The binder covered a patch of a LysR family transcriptional regulator from Streptomyces puniciscabiei where the edge of a β-strand lay beside a largely hydrophobic helical surface. The starting design, a 64-residue minibinder, paired its first strand with that edge and laid its helix against the neighbouring side chains.

Target sequence: MYHDLQITRLRTLVTVVECGGFRRAAAILHITQPAVSQQIRQLESFIQGPVFTSTGHNLQLSERGEELLGYARRVVALNDEVVDRLMPRTGTTRLSIGVVDQLAEVLPEFLRLLSASLPEAQVSVRTGHSESLAGQVTTGQLDLEVVSFGVVAR

Starting binder sequence: MLENFLVRFRPGARAEVTVDADGDLRVDPDDPDELPGVDVRRVLRIVVEWLRRVVRRRRRRRRR

Predicted starting complex, target first:
């Protein structure tokens, strides 16, 4: 007997976490907020436990929710890669870039350069701590990261 | 203080960008695998140009 996770539900989980809320995820996914909630409940049934310990203003994942999210990101990324390679008629290139928080104030200039030099691409840029961004590159959530550090102290 | 930047690509390729004493950027090249639908060299060139502007702006602030 096979136990299959629906990729749609995994994408819903990723979207809720990435945008920080059920309502915003519903808008992004073009579905109702009750539908988002139902899909999360279906994931909870699958893992036999809660995905979130806290919702609302302070969205927090349970320990099992964190683990599921890690897998969900990889599955969704693989799905999107297959679609991108096998359905080239869309022609839309998606590029996800992580930038360390220290560079956030100069990010608007980066976005202008990207827009001018890669008009054919849909570029999303996020900021974060260097370790978090590195993990997101490893799991495929980001295509690249840019970090800064003072490796040589003098 | 020297500033260094690391550009890391899926699937694990990376480029180190170092700033020398003159403010010039040196890229220690590693030609990572192509990103889906985008030439990685184009993306890296954009990132390096952006970082060059960031470094020059920060040096002007220190010097006034």

All structures and effects on binding came from a structure prediction model and are presumably sensible estimates, but none was measured. Each mutant was made from and compared with the reference, the best design up to that point. All edited positions belong to the binder.

## Mutant 1

The edits were F to E at position 5 and V to E at position 7, both in the first strand. F5 had rested against target L103 and S148, while V7 had grazed target L144, E145 and V146. The mutant scored far below the reference and could not be placed reliably on the target. Two carboxylates probably suited this hydrophobic strand face poorly, although their effects could not be separated.

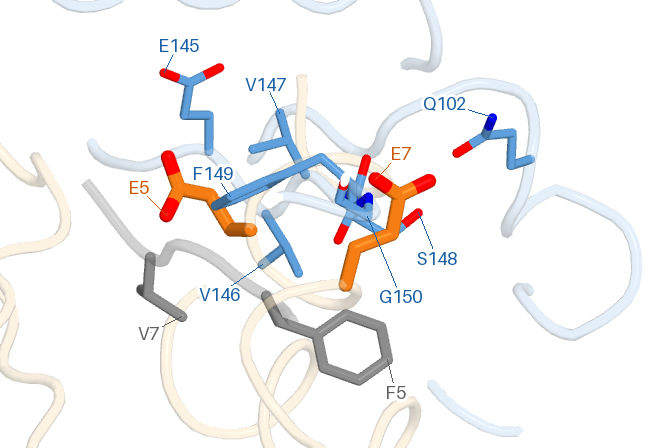
F to E at position 5 and V to E at position 7 are overlaid on the reference pose, with old side chains gray, new ones orange, and target Q102 and E145 through G150 blue. Only one of the repeated predictions is pictured each time, with dashes for its possible hydrogen bonds; the text follows the consensus of the predictions, so the two can differ.

## Mutant 2

Further along the strand, R to L at position 8 accompanied F to W at position 9. R8 had paired with the backbone of target E145, and F9 had contacted target L144. Predicted binding was essentially unchanged. Both interactions survived, and L8 also reached target A134. Backbone hydrogen bonds need no particular side chain, which may explain the tolerance at position 8.

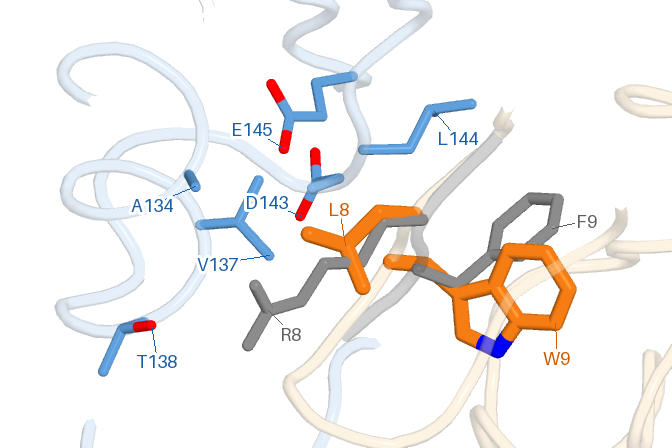
R to L at position 8 and F to W at position 9 appear with target A134, L144 and E145.

## Mutant 3

This mutant combined L to K at position 2, G to L at position 37, V to L at position 47 and W to V at position 50. In the loops, L2 had brushed target G150 and the G37 backbone had hydrogen-bonded to target T93. In the helix, V47 had met target F110 and V146, and W50 had nestled among target V99, L103, V106, F110 and L113. Weaker binding was predicted, with no dependable pose. Valine plausibly left much of the tryptophan's pocket empty, though the other edits may have contributed.

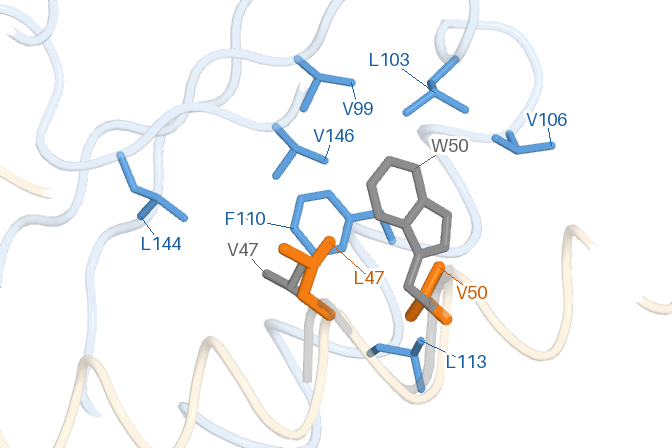
W to V at position 50 and V to L at position 47 are overlaid on the reference pose near target V106, F110 and V146.

## Mutant 4

The edits were E to D at position 3, R to L at position 8, R to Y at position 10 and W to F at position 50. E3 had skimmed target F149, R8 had paired with target E145, R10 had formed a salt bridge with target D143, and W50 had filled the hydrophobic pocket. The mutant scored level with the reference. Y10 lost the salt bridge but kept the backbone bond and reached target I28, V137 and T138, while F50 contacted only target V106 and F110. Gains and losses may have cancelled.

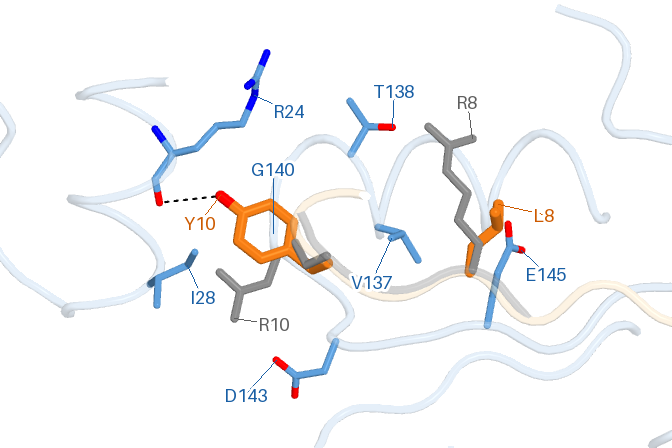
R to Y at position 10 and R to L at position 8 are shown with target I28, V137, D143 and E145.

## Mutant 5

E to W at position 3 was paired with V to W at position 7. The old residues had made only glancing contact, E3 with target F149 and V7 with target L144 through V146. The mutant was predicted to bind much more weakly, and no clear binding mode emerged. One possibility is that an indole at position 7 was too bulky to let the strands pair.

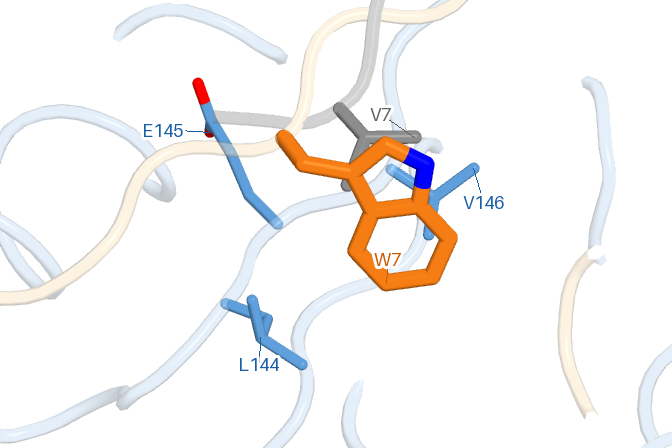
V to W at position 7 is drawn beside target L144, E145 and V146.

## Mutant 6

Here the edits were L to H at position 6, W to R at position 50 and R to A at position 57. L6 had paired with target V147, W50 had occupied the pocket, and R57 had lightly touched target V106 and E109. This combination scored far below the reference and gave no trustworthy pose. Burying arginine's charge among hydrophobic side chains was a likely cost, though it was not tested alone.

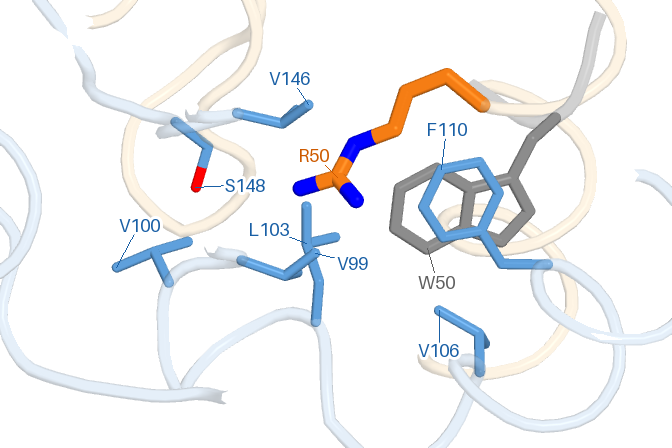
W to R at position 50 is overlaid on the reference pose among target V99, L103, V106 and F110.

## Mutant 7

L to M at position 2 and W to Y at position 50 replaced a loop residue near target G150 and the pocket tryptophan. The prediction hardly moved. M2 grazed target V151, while Y50 lay against target V106 and F110 and hydrogen-bonded to the backbone of target L103. Together with the phenylalanine result, this suggested that the pocket accepted smaller aromatic rings.

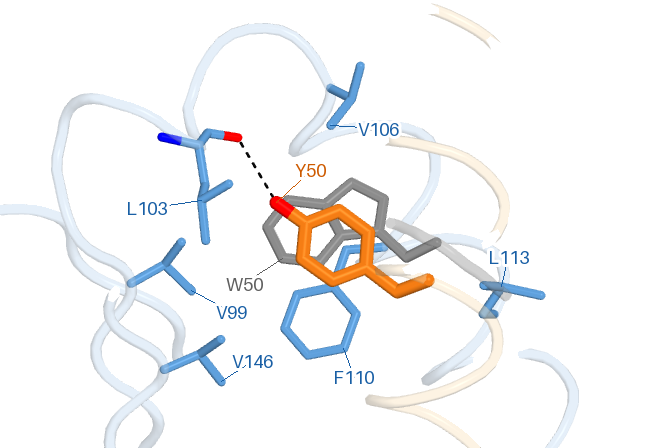
W to Y at position 50 appears with target L103, V106 and F110.

## Mutant 8

The mutant carried F to Y at position 9, R to Y at position 42, L to D at position 51 and R to I at position 58. F9 and L51 had contacted target L144 and V146, respectively. R42 had bonded to target S117 and E120, and R58 to the backbone of target Q102. Much weaker binding was predicted, and the binder's placement was uncertain. A charge beside target V146 was a plausible cause, as were the loss of both arginines and the added hydroxyl at position 9.

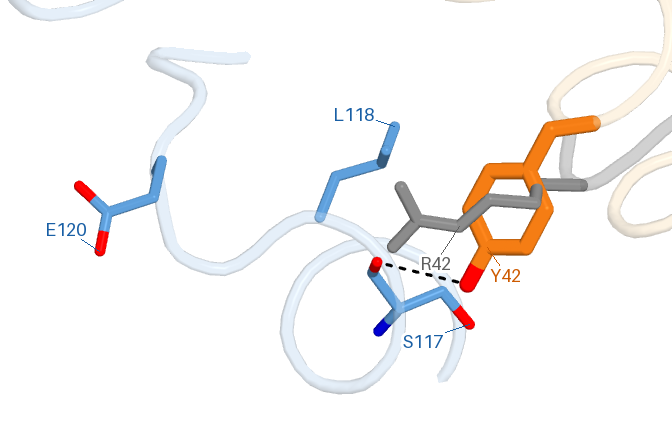
R to Y at position 42 is shown beside target S117, L118 and E120.

## Mutant 9

P to K at position 36 came with R to K at position 61. Loop residue P36 had brushed target D84 and T93, and R61, near the helix end, had formed a salt bridge with target E105. The mutant scored on a par with the reference. K36 engaged target T93, R94 and L95 and formed a salt bridge with target D143, but K61 made no lasting contact. The richer loop interface may have been offset by losses elsewhere.

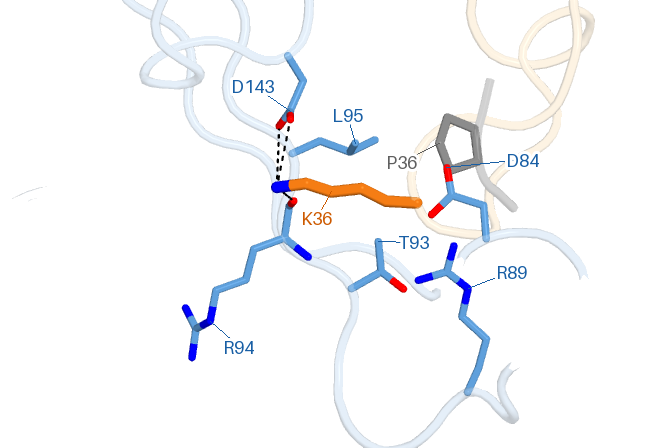
P to K at position 36 is drawn with target T93, R94, L95 and D143.

## Mutant 10

The edits were L to T at position 2, F to Y at position 9, L to A at position 51 and R to K at position 58. L2 had skimmed target G150, and the others had contacted target L144, V146 and Q102, in that order. The result fell far below the reference, without a reliable pose. Alanine may have been too small to cover target V146, but positions 9, 51 and 58 had also changed together in mutant 8, leaving the cause unresolved.

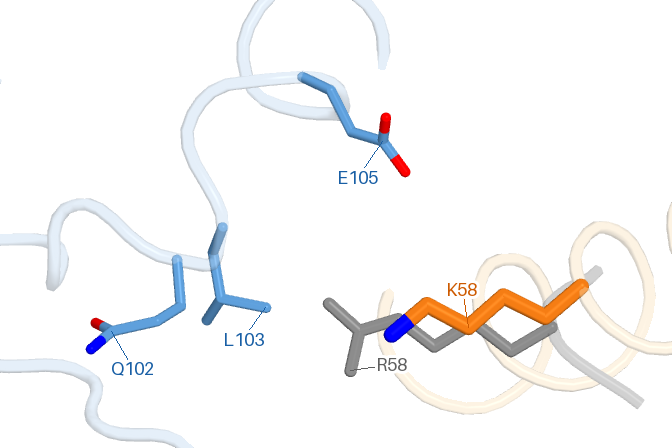
R to K at position 58 appears near target Q102, L103 and E105.

## Mutant 11

M to P at position 1 and E to R at position 34 altered loop residues with no stable target contact. The accompanying I to V at position 46 shortened a helix residue that had touched target L113, L114, S117 and L118. The mutant was predicted to bind more tightly and became the reference, carrying all three edits forward. V46 sat against target F110, L113 and L114, and binder V7 now met target V146. P1 only grazed target V151, and R34 remained unengaged. The smaller valine may have let the helix settle better, although its effect was not isolated.

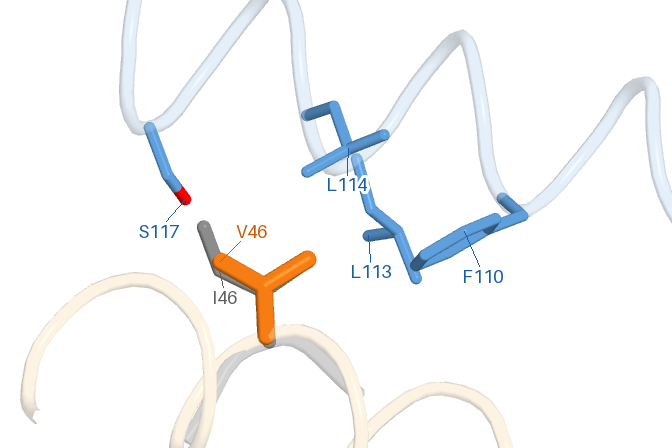
I to V at position 46 is shown with target F110, L113, L114 and S117.

## Mutant 12

L to V at position 6 was combined with P to W at position 36. L6 had lain against target V147 and F149, whereas P36 had no regular partner. The mutant scored below the reference. V6 kept its backbone bond to target V147 but lost both side-chain contacts, and W36 added none. Leucine's longer reach probably mattered, though the loop edit could also have been costly.

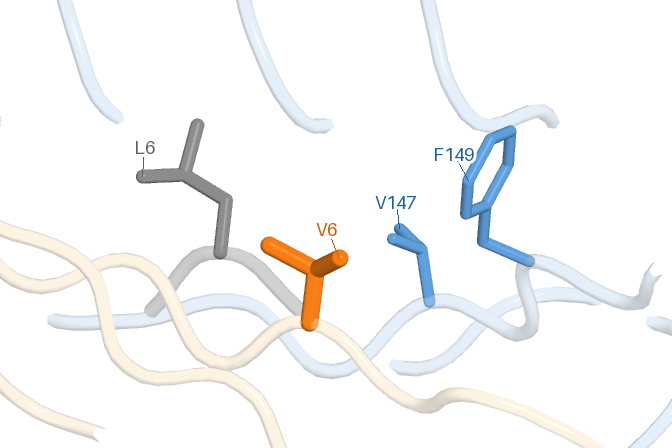
L to V at position 6 is drawn beside target V147 and F149.

## Mutant 13

The edits were L to M at position 35, R to K at position 42, R to N at position 53 and R to K at position 58. L35 had made no lasting contact, R42 and R53 had formed salt bridges with target E120 and E109, and R58 had bonded to target Q102. Predicted binding weakened. The binder shifted, losing both salt bridges and the bond to target Q102, although N53 hydrogen-bonded to target E109. The shorter replacements apparently could not reproduce arginine's reach and multiple hydrogen bonds.

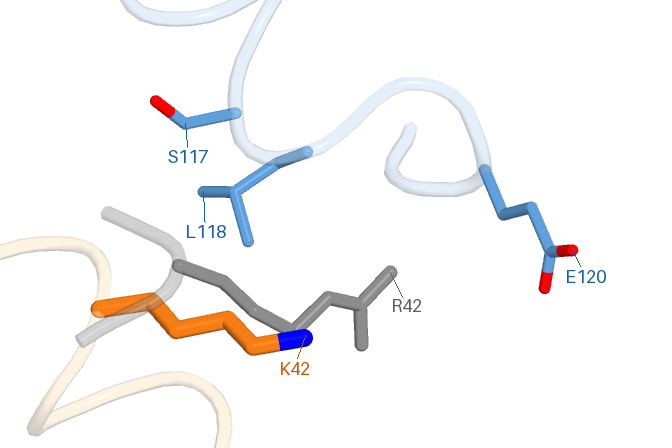
R to K at position 42 appears with target S117, L118 and E120.

## Mutant 14

The strand received V to N at position 7 and R to N at position 10. V7 had rested on target V146, and R10 had held target D143 through a backbone bond and a salt bridge. The mutant scored far below the reference and lacked a well-defined pose. As in mutants 1 and 5, losing a small hydrophobic residue at position 7 was a likely cause, although another edit was present each time.

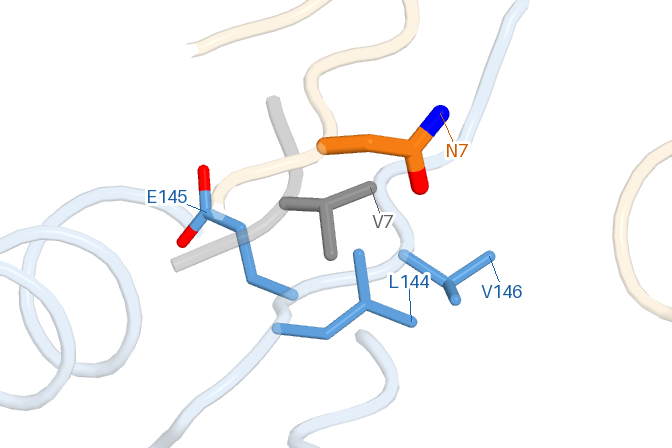
V to N at position 7 is shown near target L144, E145 and V146.

## Mutant 15

This mutant combined L to P at position 2, D to A at position 20, L to V at position 35 and V to L at position 38. L2 had brushed target G150 and V151, and V38 target D84 and R85. Neither D20, in the second strand, nor L35 had a stable partner. Tighter binding was predicted, and all four edits passed into the reference. L38 lay loosely by target T92, L95 and D143, while binder R34 gained a salt bridge with target D84 and binder V43 reached target L144. The benefit may have come indirectly, through a rearranged loop.

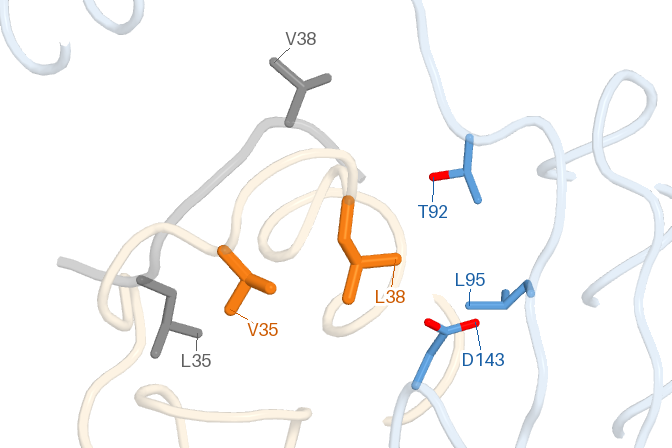
V to L at position 38 and L to V at position 35 appear with target T92, L95 and D143.

## Mutant 16

P to A at position 11 and A to P at position 21 changed two loop residues without persistent target contacts. The mutant scored above the reference and replaced it. Neither new residue engaged the target, so the contacts did not explain the gain.

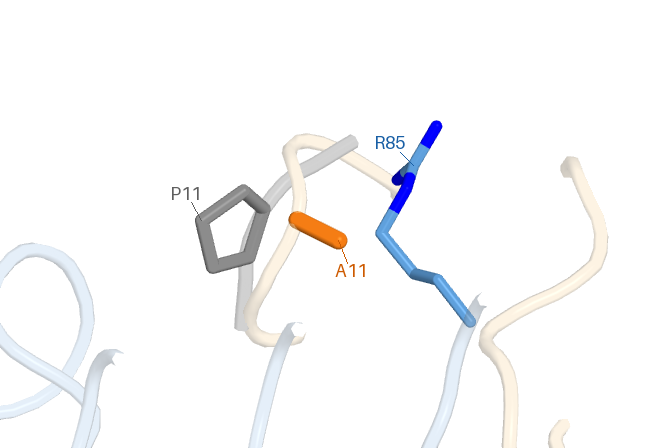
P to A at position 11 is drawn with target R85.

## Mutant 17

The edits were N to R at position 4, V to I at position 47, E to Q at position 49 and R to S at position 57. N4 had paired with target F149, V47 had contacted target F110, E49 had grazed target L113, and R57 had formed a salt bridge with target E109. Predicted binding stayed about the same. R4 kept the pairing, I47 added target L144 and V146, and Q49 settled against target L113, perhaps balancing the lost salt bridge.

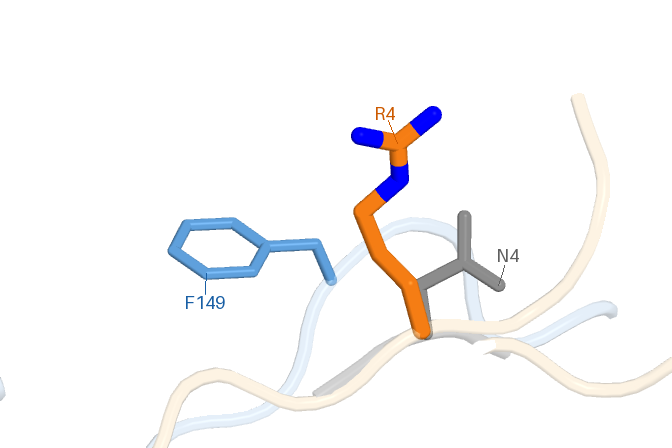
N to R at position 4 is shown beside target F149.

## Mutant 18

A to P at position 11 restored the original proline at a site without target contacts, and V to I at position 47 enlarged a residue touching target F110. The mutant was predicted to bind more weakly. I47 again reached target L144 and V146, but binder V43 and W50 lost their respective contacts with those residues. Since isoleucine was tolerated in mutant 17, the proline was the likelier cause, perhaps by constraining the loop.

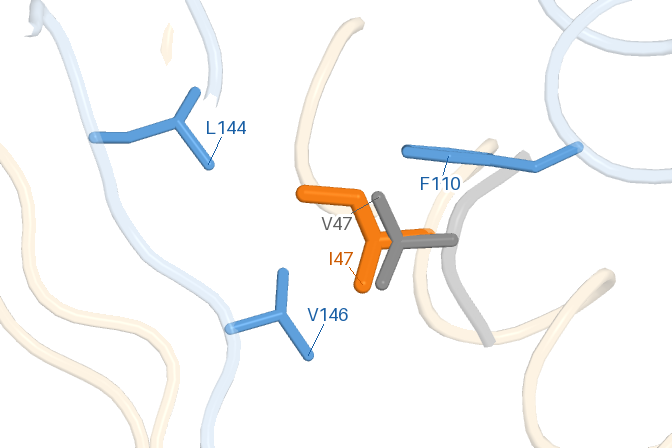
V to I at position 47 appears among target F110, L144 and V146.

## Mutant 19

The mutant carried E to A at position 3, N to H at position 4, V to I at position 47 and E to Y at position 49. E3 had hydrogen-bonded to target S148, N4 and V47 had contacted target F149 and F110, and E49 had skimmed target L113. It scored much like the reference. A3 met target V152, H4 preserved the backbone pairing, I47 again extended its contacts, and Y49 lay on target L113. Contacts lost elsewhere may have offset these additions.

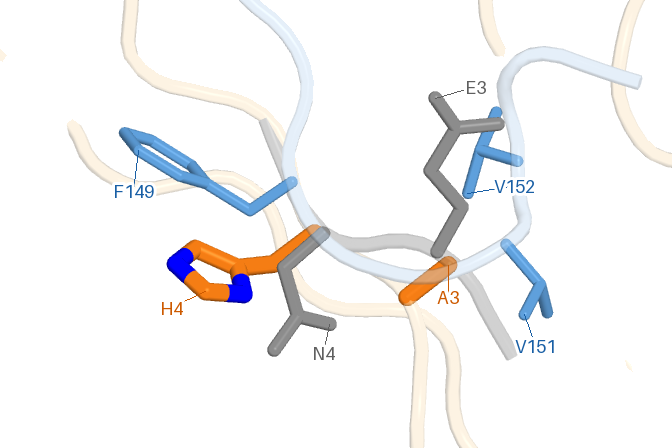
N to H at position 4 and E to A at position 3 are drawn with target F149, V151 and V152.

## The resulting design

Mutant 16 was the best design overall. It included the edits of mutants 11 and 15 and was predicted to bind far more tightly than the starting binder, with a confidently modelled interface.

Final binder sequence: PPENFLVRFRAGARAEVTVAPDGDLRVDPDDPDRVPGLDVRRVLRVVVEWLRRVVRRRRRRRRR

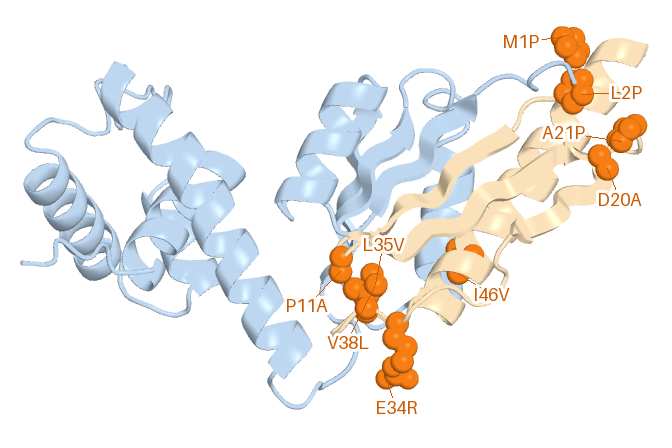
The final complex is shown with the target pale blue, the binder pale orange, and side chains that differ from the start as orange spheres.

The predictions favored a binder strand whose positions 4, 6, 8 and 10 paired with the backbones of target F149, V147, E145 and D143. Side chains could vary at positions 4 and 8, whereas the better designs kept hydrophobic F5 and L6, a small V7, and phenylalanine or tryptophan at position 9.

On the binder helix, they favored an aromatic residue at position 50 against target V106 and F110, flanked by aliphatic residues at positions 43, 46, 47, 51 and 54. Arginines at positions 42, 53 and 58 secured the rim at target E120, E109 and Q102. Loop edits, including alanine at position 11, accompanied every gain despite making little direct contact.

Because edits always came in groups, these preferences remain inferences. The changes to avoid appeared to be charges at positions 5, 50 and 51, polar or bulky residues at position 7, small side chains at positions 50 and 51, and removal of the rim arginines together.